Biochemist: What is the target, and where does the antibody sit?

Structural biologist: It is a bacterial cupin fold metalloprotein of the WbuC family. The antibody Fv covers a site made mostly of loops, with some strand and helix. Nothing here has been made or tested, so all structures and binding effects are predictions.

Biochemist: The target sequence is: MTLIDQTLLDALSTEARQAPRGRKNRNFHPSDDFPAHRLLNAIEPGSYVMPHRHLDPAKGETIVVVRGAVGIVLFDDEGAVTATHRLVAGGEVVGIDLPAGTWHSVLGLQPGSVFFEAKAGPYVAMQAAERAPWAPAEGDAAATAYQTSLAQRFA

The starting design is: VH: EVQLLESGGGLVQPGGSLRLSCAVSGITFSYYYMNWVRQAPGKGLEWIGIIYPGGNTNYATWAKGRFTISRDNSKNTVYLQMNSLRAEDTAVYYCARIRYDEWEGFYFDLWGQGTLVTVSS VL: DIQMTQSPSSVSASVGDRVTITCQSSPSVSSILVSWYQQKPGKAPKLLIYEAITLQSGVPSRFSGSGSGTDFTLTISSLQPEDFATYYCGGYSLVTDTATFGGGTKVEIK

Backbone model:
């Protein structure tokens, strides 16, 4: 049994700040093959989650912000932004349920932001068709400017 | 408990063909990027190519046209088909796993023990 | 394709010495796509460091990674007898979906 307390959240956010990606997950499912994946995700401002989708119809995901604030950006198939959603812990909108197949990116809007995520297992590594062809790859020189442009939609 | 086990190595003549297998146990390999890497005796590591969970492949430039990576999900096995073998293809051949998603970066976190291929007359 | 130029090709050092191994990429590569491996004779490579700086679970804290852009470094702060091995840097391009390795550095106990 593990309590999700401020000590756990602070440790996870510390790992996220130290990580080159600016984010870190904490899995509660015991293995990649487990049918019910549940995890915490710490995400710092400036972390670039490349726009992606989950093509398996079983891979809808629910996100609930536990601490801080998280931005969700939705896209059409050509990469145009179709919606943005600000999720705030304890706020008016605390979470979102994303259907499978939805192009999205996730942003940390405040230092120390953490969200809970649930989705179906098993783990499957990202397929080529699940990566947005219109967005810079993670690690590309253009990625920082692109992430900044997405973040400005929440300013 | 997760294990990658290469097999199919051996002695082959120049110009010959050989198919290597990498049997995966303890996980379902169809969920991961699988790779082949080789190492000639006394030399460094040389990446050959990658196969995606969905079956797409990509190769090092030197390997294109001679080497083909494939998979059989029913057998939890990835293959390396090598054609038109040359003496410089003599090496230990490793299979290796990469994890990648929005949370994990690209690195080879699990390696098999390797299988030796010797190309000589 | 990324080229990873690793130096030195070998180093002789005593137990307790600080050992530094460098890897230079051409073109530059994101630190999130850089990793370090240890290989002992007759064995498969073992991941030491991923994302340039992050220590793999079970790897001793005397190992550390640093760098960004074109220059990456593996440091062993106090060399131990079990650290006699060959070390490789690795880089990946998400643009071309290709990997490459440095030429390796053989660390010998003198």
């Amino acid at each position: 049994m593990t309590l999700i307390d401020q000590t756990l959240l602070d440790a996870l956010s510390t790992e996220a700040r130290q990580a080159p990606r600016g984010r870190k997950n904490r899995n509660f499912h015991p293995s990649d093959d487990f049918p019910a994946h549940r995890l915490l995700n710490a995400i710092e401002p400036g972390s670039y989650v490349m726009p992606h989708r989950h093509l398996d119809p079983a891979k809808g995901e629910t996100i609930v912000v536990v601490r801080g604030a998280v931005g969700i950006v939705l896209f059409d198939d050509e990469g145009a932004v179709t919606a943005t959603h600000r999720l705030v812990a304890g706020g008016e909108v605390v979470g979102i349920d994303l259907p499978a197949g939805t192009w999205h990116s996730v942003l940390g809007l405040q230092p120390g932001s953490v969200f809970f995520e649930a989705k179906a297992g098993p783990y499957v590594a990202m397929q080529a068709a699940e990566r947005a062809p219109w967005a810079p790859a993670e690690g590309d020189a253009a990625a920082t400017a692109y992430q900044t442009s997405l973040a400005q939609r929440f300013a | 408990e997760v294990q990658l086990l290469e097999s199919g190595g051996g002695l082959v003549q120049p110009g010959g063909s050989l198919r290597l297998s990498c049997a995966v146990s303890g996980i379902t390999f169809s969920y991961y990027y699988m790779n082949w890497v080789r190492q000639a005796p006394g030399k460094g590591l040389e990446w050959i190519g990658i196969i995606y969970p969905g079956g797409n492949t990509n190769y090092a430039t030197w390997a294109k046209g001679r080497f083909t990576i494939s998979r059989d999900n029913s057998k939890n096995t990835v293959y390396l088909q090598m054609n038109s073998l040359r003496a410089e293809d003599t090496a230990v051949y490793y299979c290796a796993r990469i994890r990648y998603d929005e949370w994990e970066g690209f690195y080879f976190d699990l390696w098999g023990q390797g299988t030796l291929v010797t190309v000589s007359s | 394709d990324i080229q990873m130029t690793q130096s030195p090709s070998s180093v002789s050092a005593s137990v307790g010495d600080r050992v530094t191994i460098t890897c230079q990429s051409s073109p530059s590569v994101s630190s999130i796509l850089v990793s370090w491996y240890q290989q002992k004779p007759g064995k498969a490579p073992k991941l030491l460091i991923y994302e340039a700086i992050t220590l793999q679970s079970g790897v001793p804290s005397r190992f550390s990674g640093s760098g960004s852009g074109t220059d990456f470094t593996l440091t062993i702060s106090s060399l131990q007898p079990e650290d006699f091995a060959t070390y490789y840097c690795g880089g990946y391009s998400l643009v071309t979906d290709t990997a490459t390795f440095g030429g390796g550095t053989k660390v010998e106990i003198k």

Structural biologist: Numbering is sequential along each chain. Binder residues are marked VH or VL, and unmarked ones are the target's.

Biochemist: The first step swaps VH Y31W and VH G54D. What happens?

Structural biologist: Predicted binding is improved, and this becomes the working design. In CDR-H1, VH W31 trades Y123 for D33 while keeping P122, V124 and a backbone hydrogen bond with A125. In CDR-H2, VH G54 only grazes Q127, whereas aspartate hydrogen-bonds to it through the backbone. Either swap could be responsible.

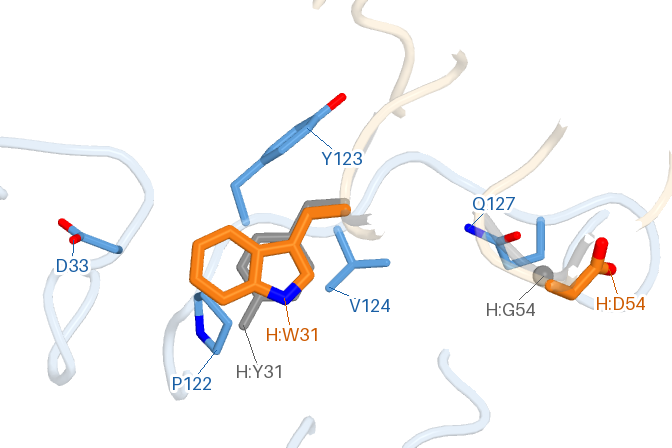
VH Y31W and VH G54D near D33, P122, Y123, V124 and Q127, with old side chains gray, new ones orange and target residues blue. These views use one predicted model apiece and draw its polar contacts as dashes; the description keeps to bonds found in a majority of the models.

Biochemist: What about VH D54N with VL I53M?

Structural biologist: That comes out far behind in the prediction. VH N54 loses the hydrogen bond to Q127, while VL M53 rests against P20 just as isoleucine does. The lost bond is the likelier cause, though the swaps aren't separated.

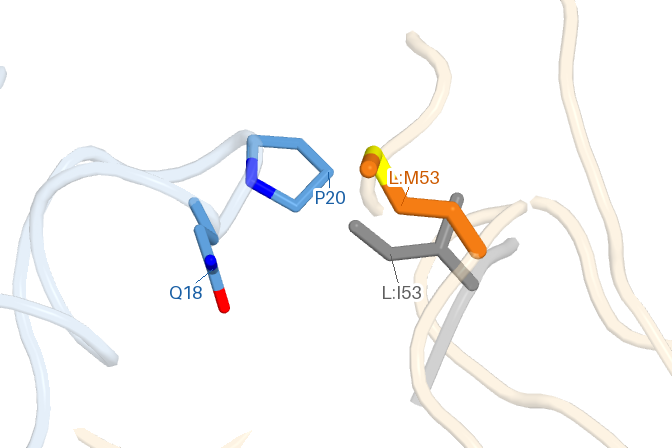
VL I53M beside Q18 and P20.

Biochemist: And VH E102M with VL S30G, VL L33Y and VL E51R?

Structural biologist: The design is much less likely to bind, by the model. In the working design, VH E102 forms a salt bridge with K119, VL S30 touches G139, VL L33 brushes E138 and VL E51 lies against P20. The variant has no reliable placement, so contacts cannot identify a culprit.

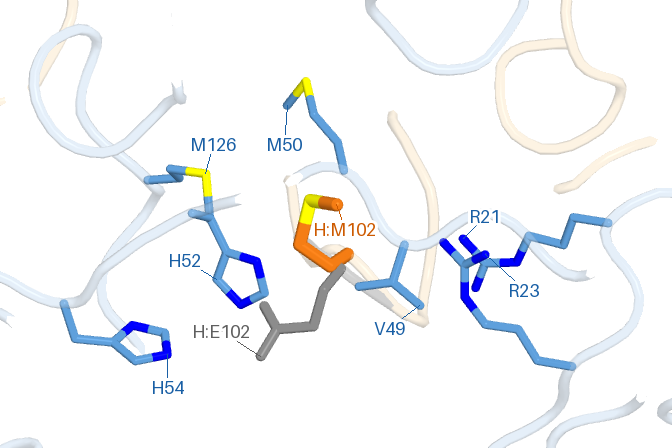
VH E102M with R21, R23, V49, M50, H52, H54 and M126.

Biochemist: Suppose we take VH P53M and VH W103F?

Structural biologist: They are predicted to impair binding. VH M53 adds V124 and A125 to its Q127 contact, but VH Y33 loses its packing with M126. In CDR-H3, VH W103 lies across R23, N25, N41 and F115; the smaller phenylalanine gives up R23 and F115 and picks up L39. Either loss may contribute.

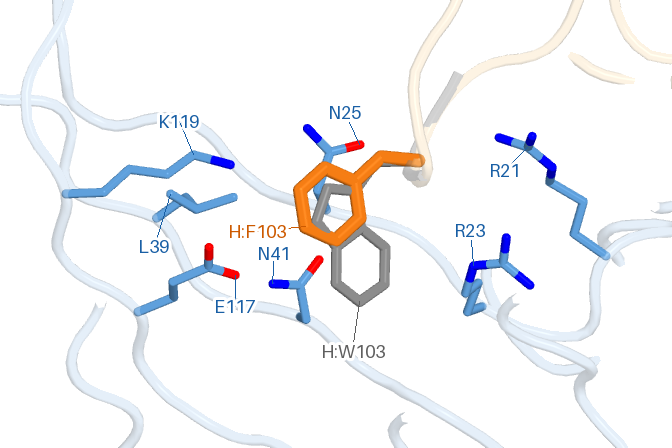
VH W103F among R21, R23, N25, L39, N41, E117 and K119.

Biochemist: How do VH Y33F and VL L94K fare?

Structural biologist: Predicted binding is sharply reduced. Without its hydroxyl, VH F33 cannot hydrogen-bond to R131 or the M126 backbone, and VH Y100 also lets go of M126. In CDR-L3, VL L94 leans on E138, whereas lysine brings positive charge near R131, probably adding repulsion.

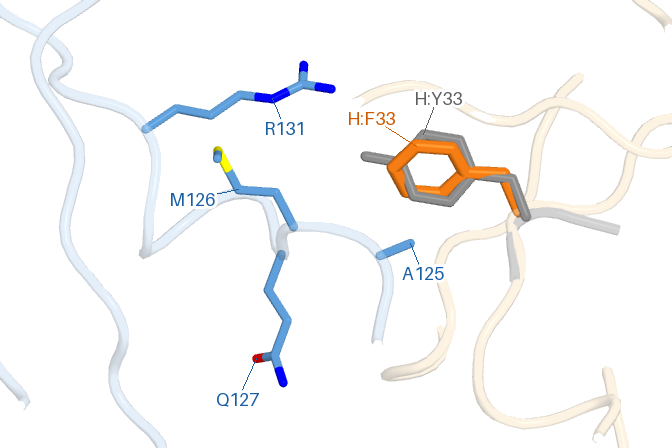
VH Y33F beside A125, M126, Q127 and R131.

Biochemist: And VH R99L with VH W103I?

Structural biologist: The pair is predicted to destabilize the complex greatly. Leucine cannot replace VH R99's salt bridge with D32, and it misses Y123 too. VH I103 keeps the backbone bond to R21 but nestles only against N25. The salt bridge may matter considerably, though its loss isn't isolated.

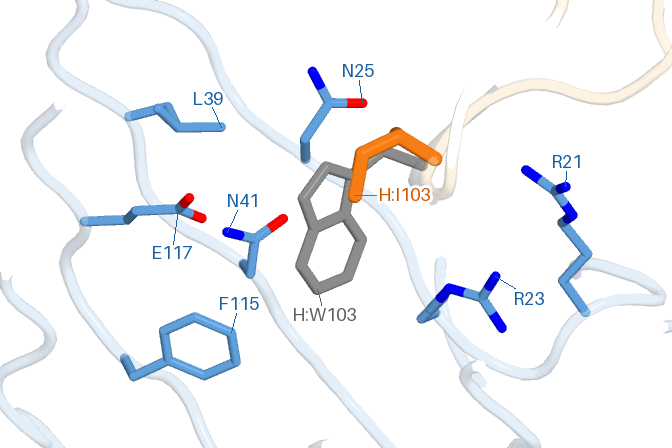
VH W103I with R21, R23, N25, L39, N41, F115 and E117.

Biochemist: What if VH Y33F is paired with VL Y50F?

Structural biologist: It comes out behind in the prediction. VL Y50, in the framework, has only a faint contact with K24 to lose. VH F33 still lies against A125 and M126 but again lacks the tyrosine's hydrogen bonds, which suggests that the hydroxyl matters.

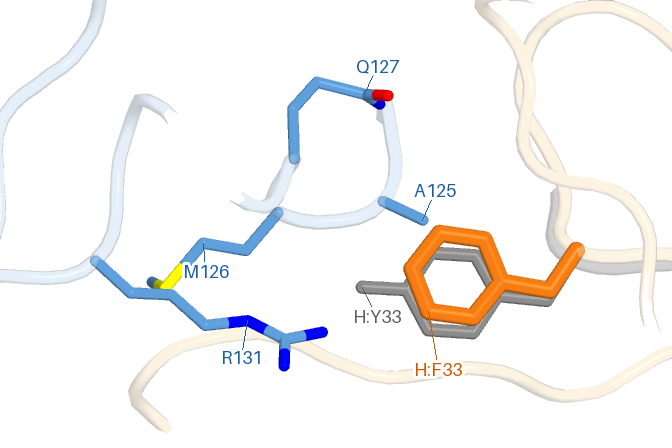
VH Y33F with A125, M126, Q127 and R131.

Biochemist: What do VH W31D and VH Y32L do?

Structural biologist: They make the design far less likely to bind, by the model. VH D31 keeps only V124, losing the backbone bond with A125, and its charge may be unwelcome near D32 and D33. VH Y32 hydrogen-bonds to D32 and touches Y123, while leucine does neither.

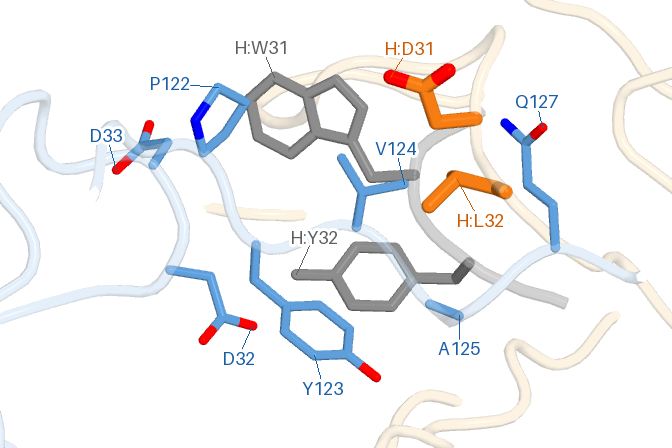
VH W31D and VH Y32L near D32, D33, P122, Y123, V124, A125 and Q127.

Biochemist: How about VL L33P and VL A52N?

Structural biologist: These are predicted to stabilize the complex, and both enter the working design. VL L33 merely skims E138, but proline settles against P20 and R21. In CDR-L2, VL N52 reaches P20, which alanine does not, and VL I53 gains Q18. A closer fit to this stretch seems to outweigh VH Y100's lost contacts with M126.

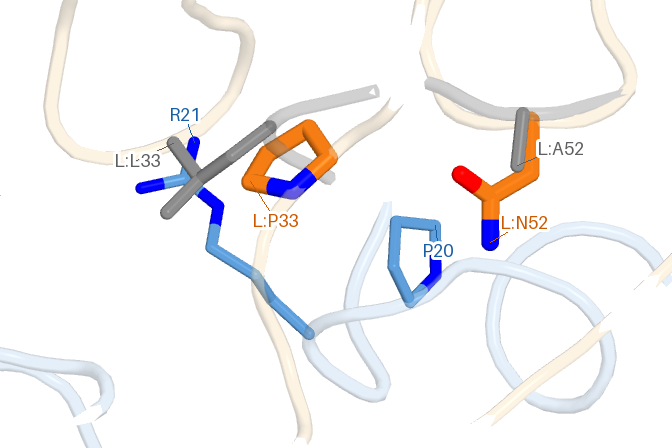
VL L33P and VL A52N beside P20 and R21, with the old binder laid onto the new pose.

Biochemist: Then VH R97Y with VL N52F?

Structural biologist: Predicted binding is reduced. VH R97 has a marginal contact with D32 that tyrosine lacks, and VL F52 still touches P20. Elsewhere, hydrogen bonds from VH Y52 to R131 and VH D101 to R21 disappear while some packing is gained. The contacts offer no clear explanation.

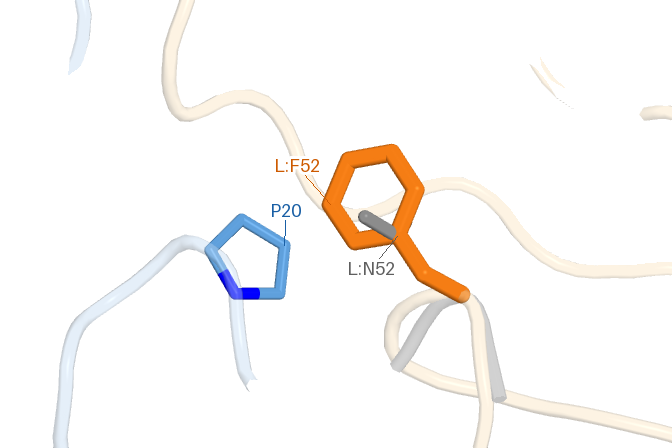
VL N52F beside P20.

Biochemist: And VH W103S with VL S31E?

Structural biologist: Predicted binding is essentially unchanged, so the working design stays. VH S103 gives up R23, F115 and the bond to R21, but keeps N25 and hydrogen-bonds to N41. VL S31 hardly reaches P20 and R21, whereas VL E31 pairs backbones with G139, as VL V29 now does with A141. These bonds may compensate, so the tryptophan appears replaceable in some settings.

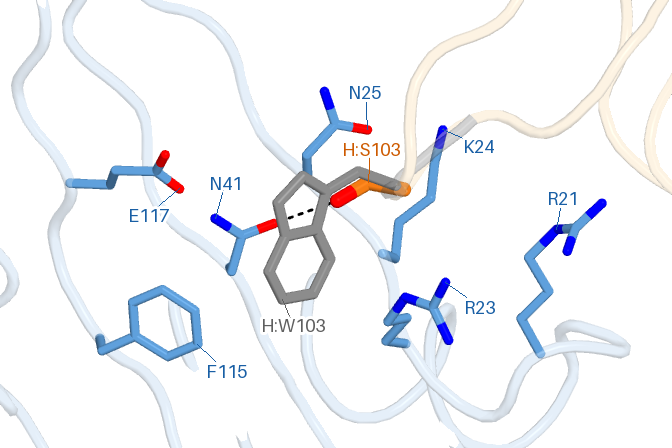
VH W103S with R21, R23, K24, N25, N41, F115 and E117.

Biochemist: What follows from VH Y52W and VH E102P?

Structural biologist: The design comes out ahead in the prediction, and both swaps are kept. VH W52 loses the tyrosine's hydrogen bond to R131 and makes only light contact. VH P102 gives up H52 and the K119 salt bridge, keeps the backbone bond to R23 and meets M126, as does VH Y100 again. Proline may stiffen the loop, and it removes an acid from the neighborhood of E61 and E117, but neither swap is isolated.

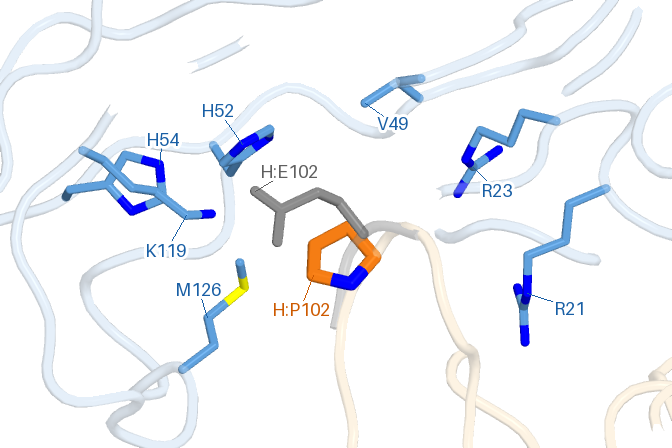
VH E102P among R21, R23, V49, H52, H54, K119 and M126.

Biochemist: What about VH W31N, VH P53V, VH N56E and VH I98L?

Structural biologist: Together they are predicted to improve binding, and all join the working design. VH N31 leaves D33 and P122, keeps V124 and the A125 bond, and hydrogen-bonds to the Y123 backbone. VH V53 touches A125 and Q127 as proline does. VH E56 drops a faint contact with A128, and VH 98 stays clear of the target either way. VH D54 also gains a bond to the A128 backbone, so better hydrogen bonding along this segment may explain the result.

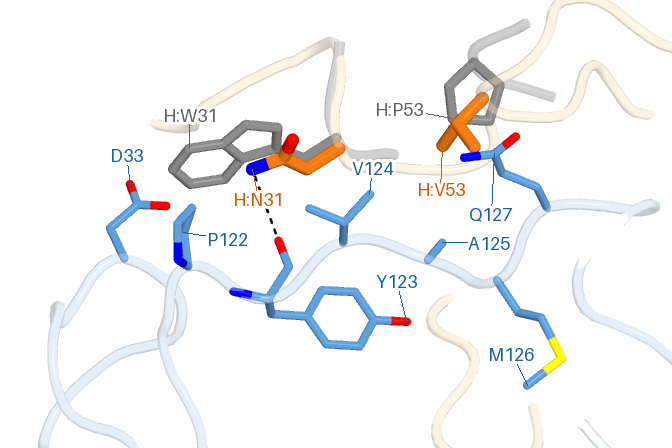
VH W31N and VH P53V near D33, P122, Y123, V124, A125, M126 and Q127.

Biochemist: And VH Y33R with VL D97K?

Structural biologist: Predicted binding is greatly reduced. VH R33 keeps A125 but loses both packing and hydrogen bonding with M126. VL D97 forms a salt bridge with R131, and lysine puts a like charge there instead. Both changes plausibly hurt.

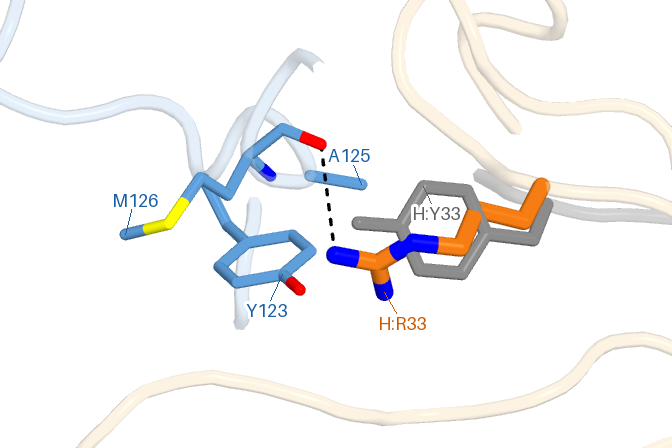
VH Y33R beside Y123, A125 and M126.

Biochemist: Which design is best overall?

Structural biologist: The one from step 13, which comes out far ahead of the start in the prediction, with a confidently modelled interface. Relative to the start, it carries VH Y31N, Y52W, P53V, G54D, N56E, I98L and E102P, plus VL L33P and A52N.

Its sequence is: VH: EVQLLESGGGLVQPGGSLRLSCAVSGITFSNYYMNWVRQAPGKGLEWIGIIWVDGETNYATWAKGRFTISRDNSKNTVYLQMNSLRAEDTAVYYCARLRYDPWEGFYFDLWGQGTLVTVSS VL: DIQMTQSPSSVSASVGDRVTITCQSSPSVSSIPVSWYQQKPGKAPKLLIYENITLQSGVPSRFSGSGSGTDFTLTISSLQPEDFATYYCGGYSLVTDTATFGGGTKVEIK

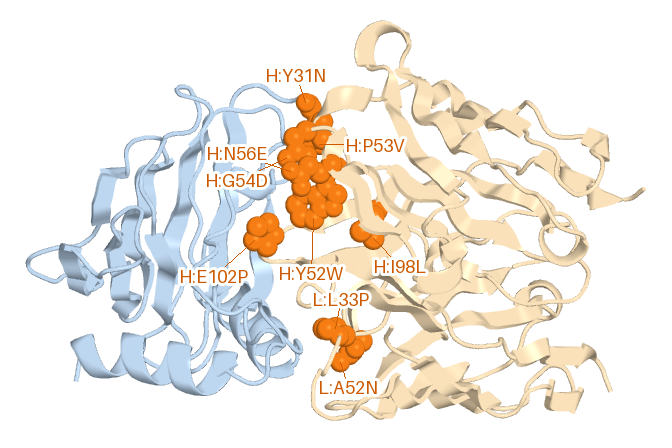
The whole final complex, with the target pale blue, the binder pale orange and side chains that differ from the start as orange spheres.

Biochemist: So what does this target want from a binder?

Structural biologist: The predictions favor hydrogen bonds along the backbone from Y123 to A128, supplied by asparagine at VH 31, tyrosine at VH 33 and VH 100, and aspartate at VH 54. They favor matched charges, with VH R99 facing D32 and VL D97 facing R131, and a tyrosine at VH 32 that also bonds to D32. Proline suits VH 102, and compact VL P33 and VL N52 fit against P20. Tryptophan at VH 103 covers the strands around N25 and F115, although serine is tolerated alongside VL S31E.

The predictions disfavor lysine near R131, replacing VH Y33, and leucine at VH 32 or VH 99. Since every step combines swaps, each single-position preference remains an inference.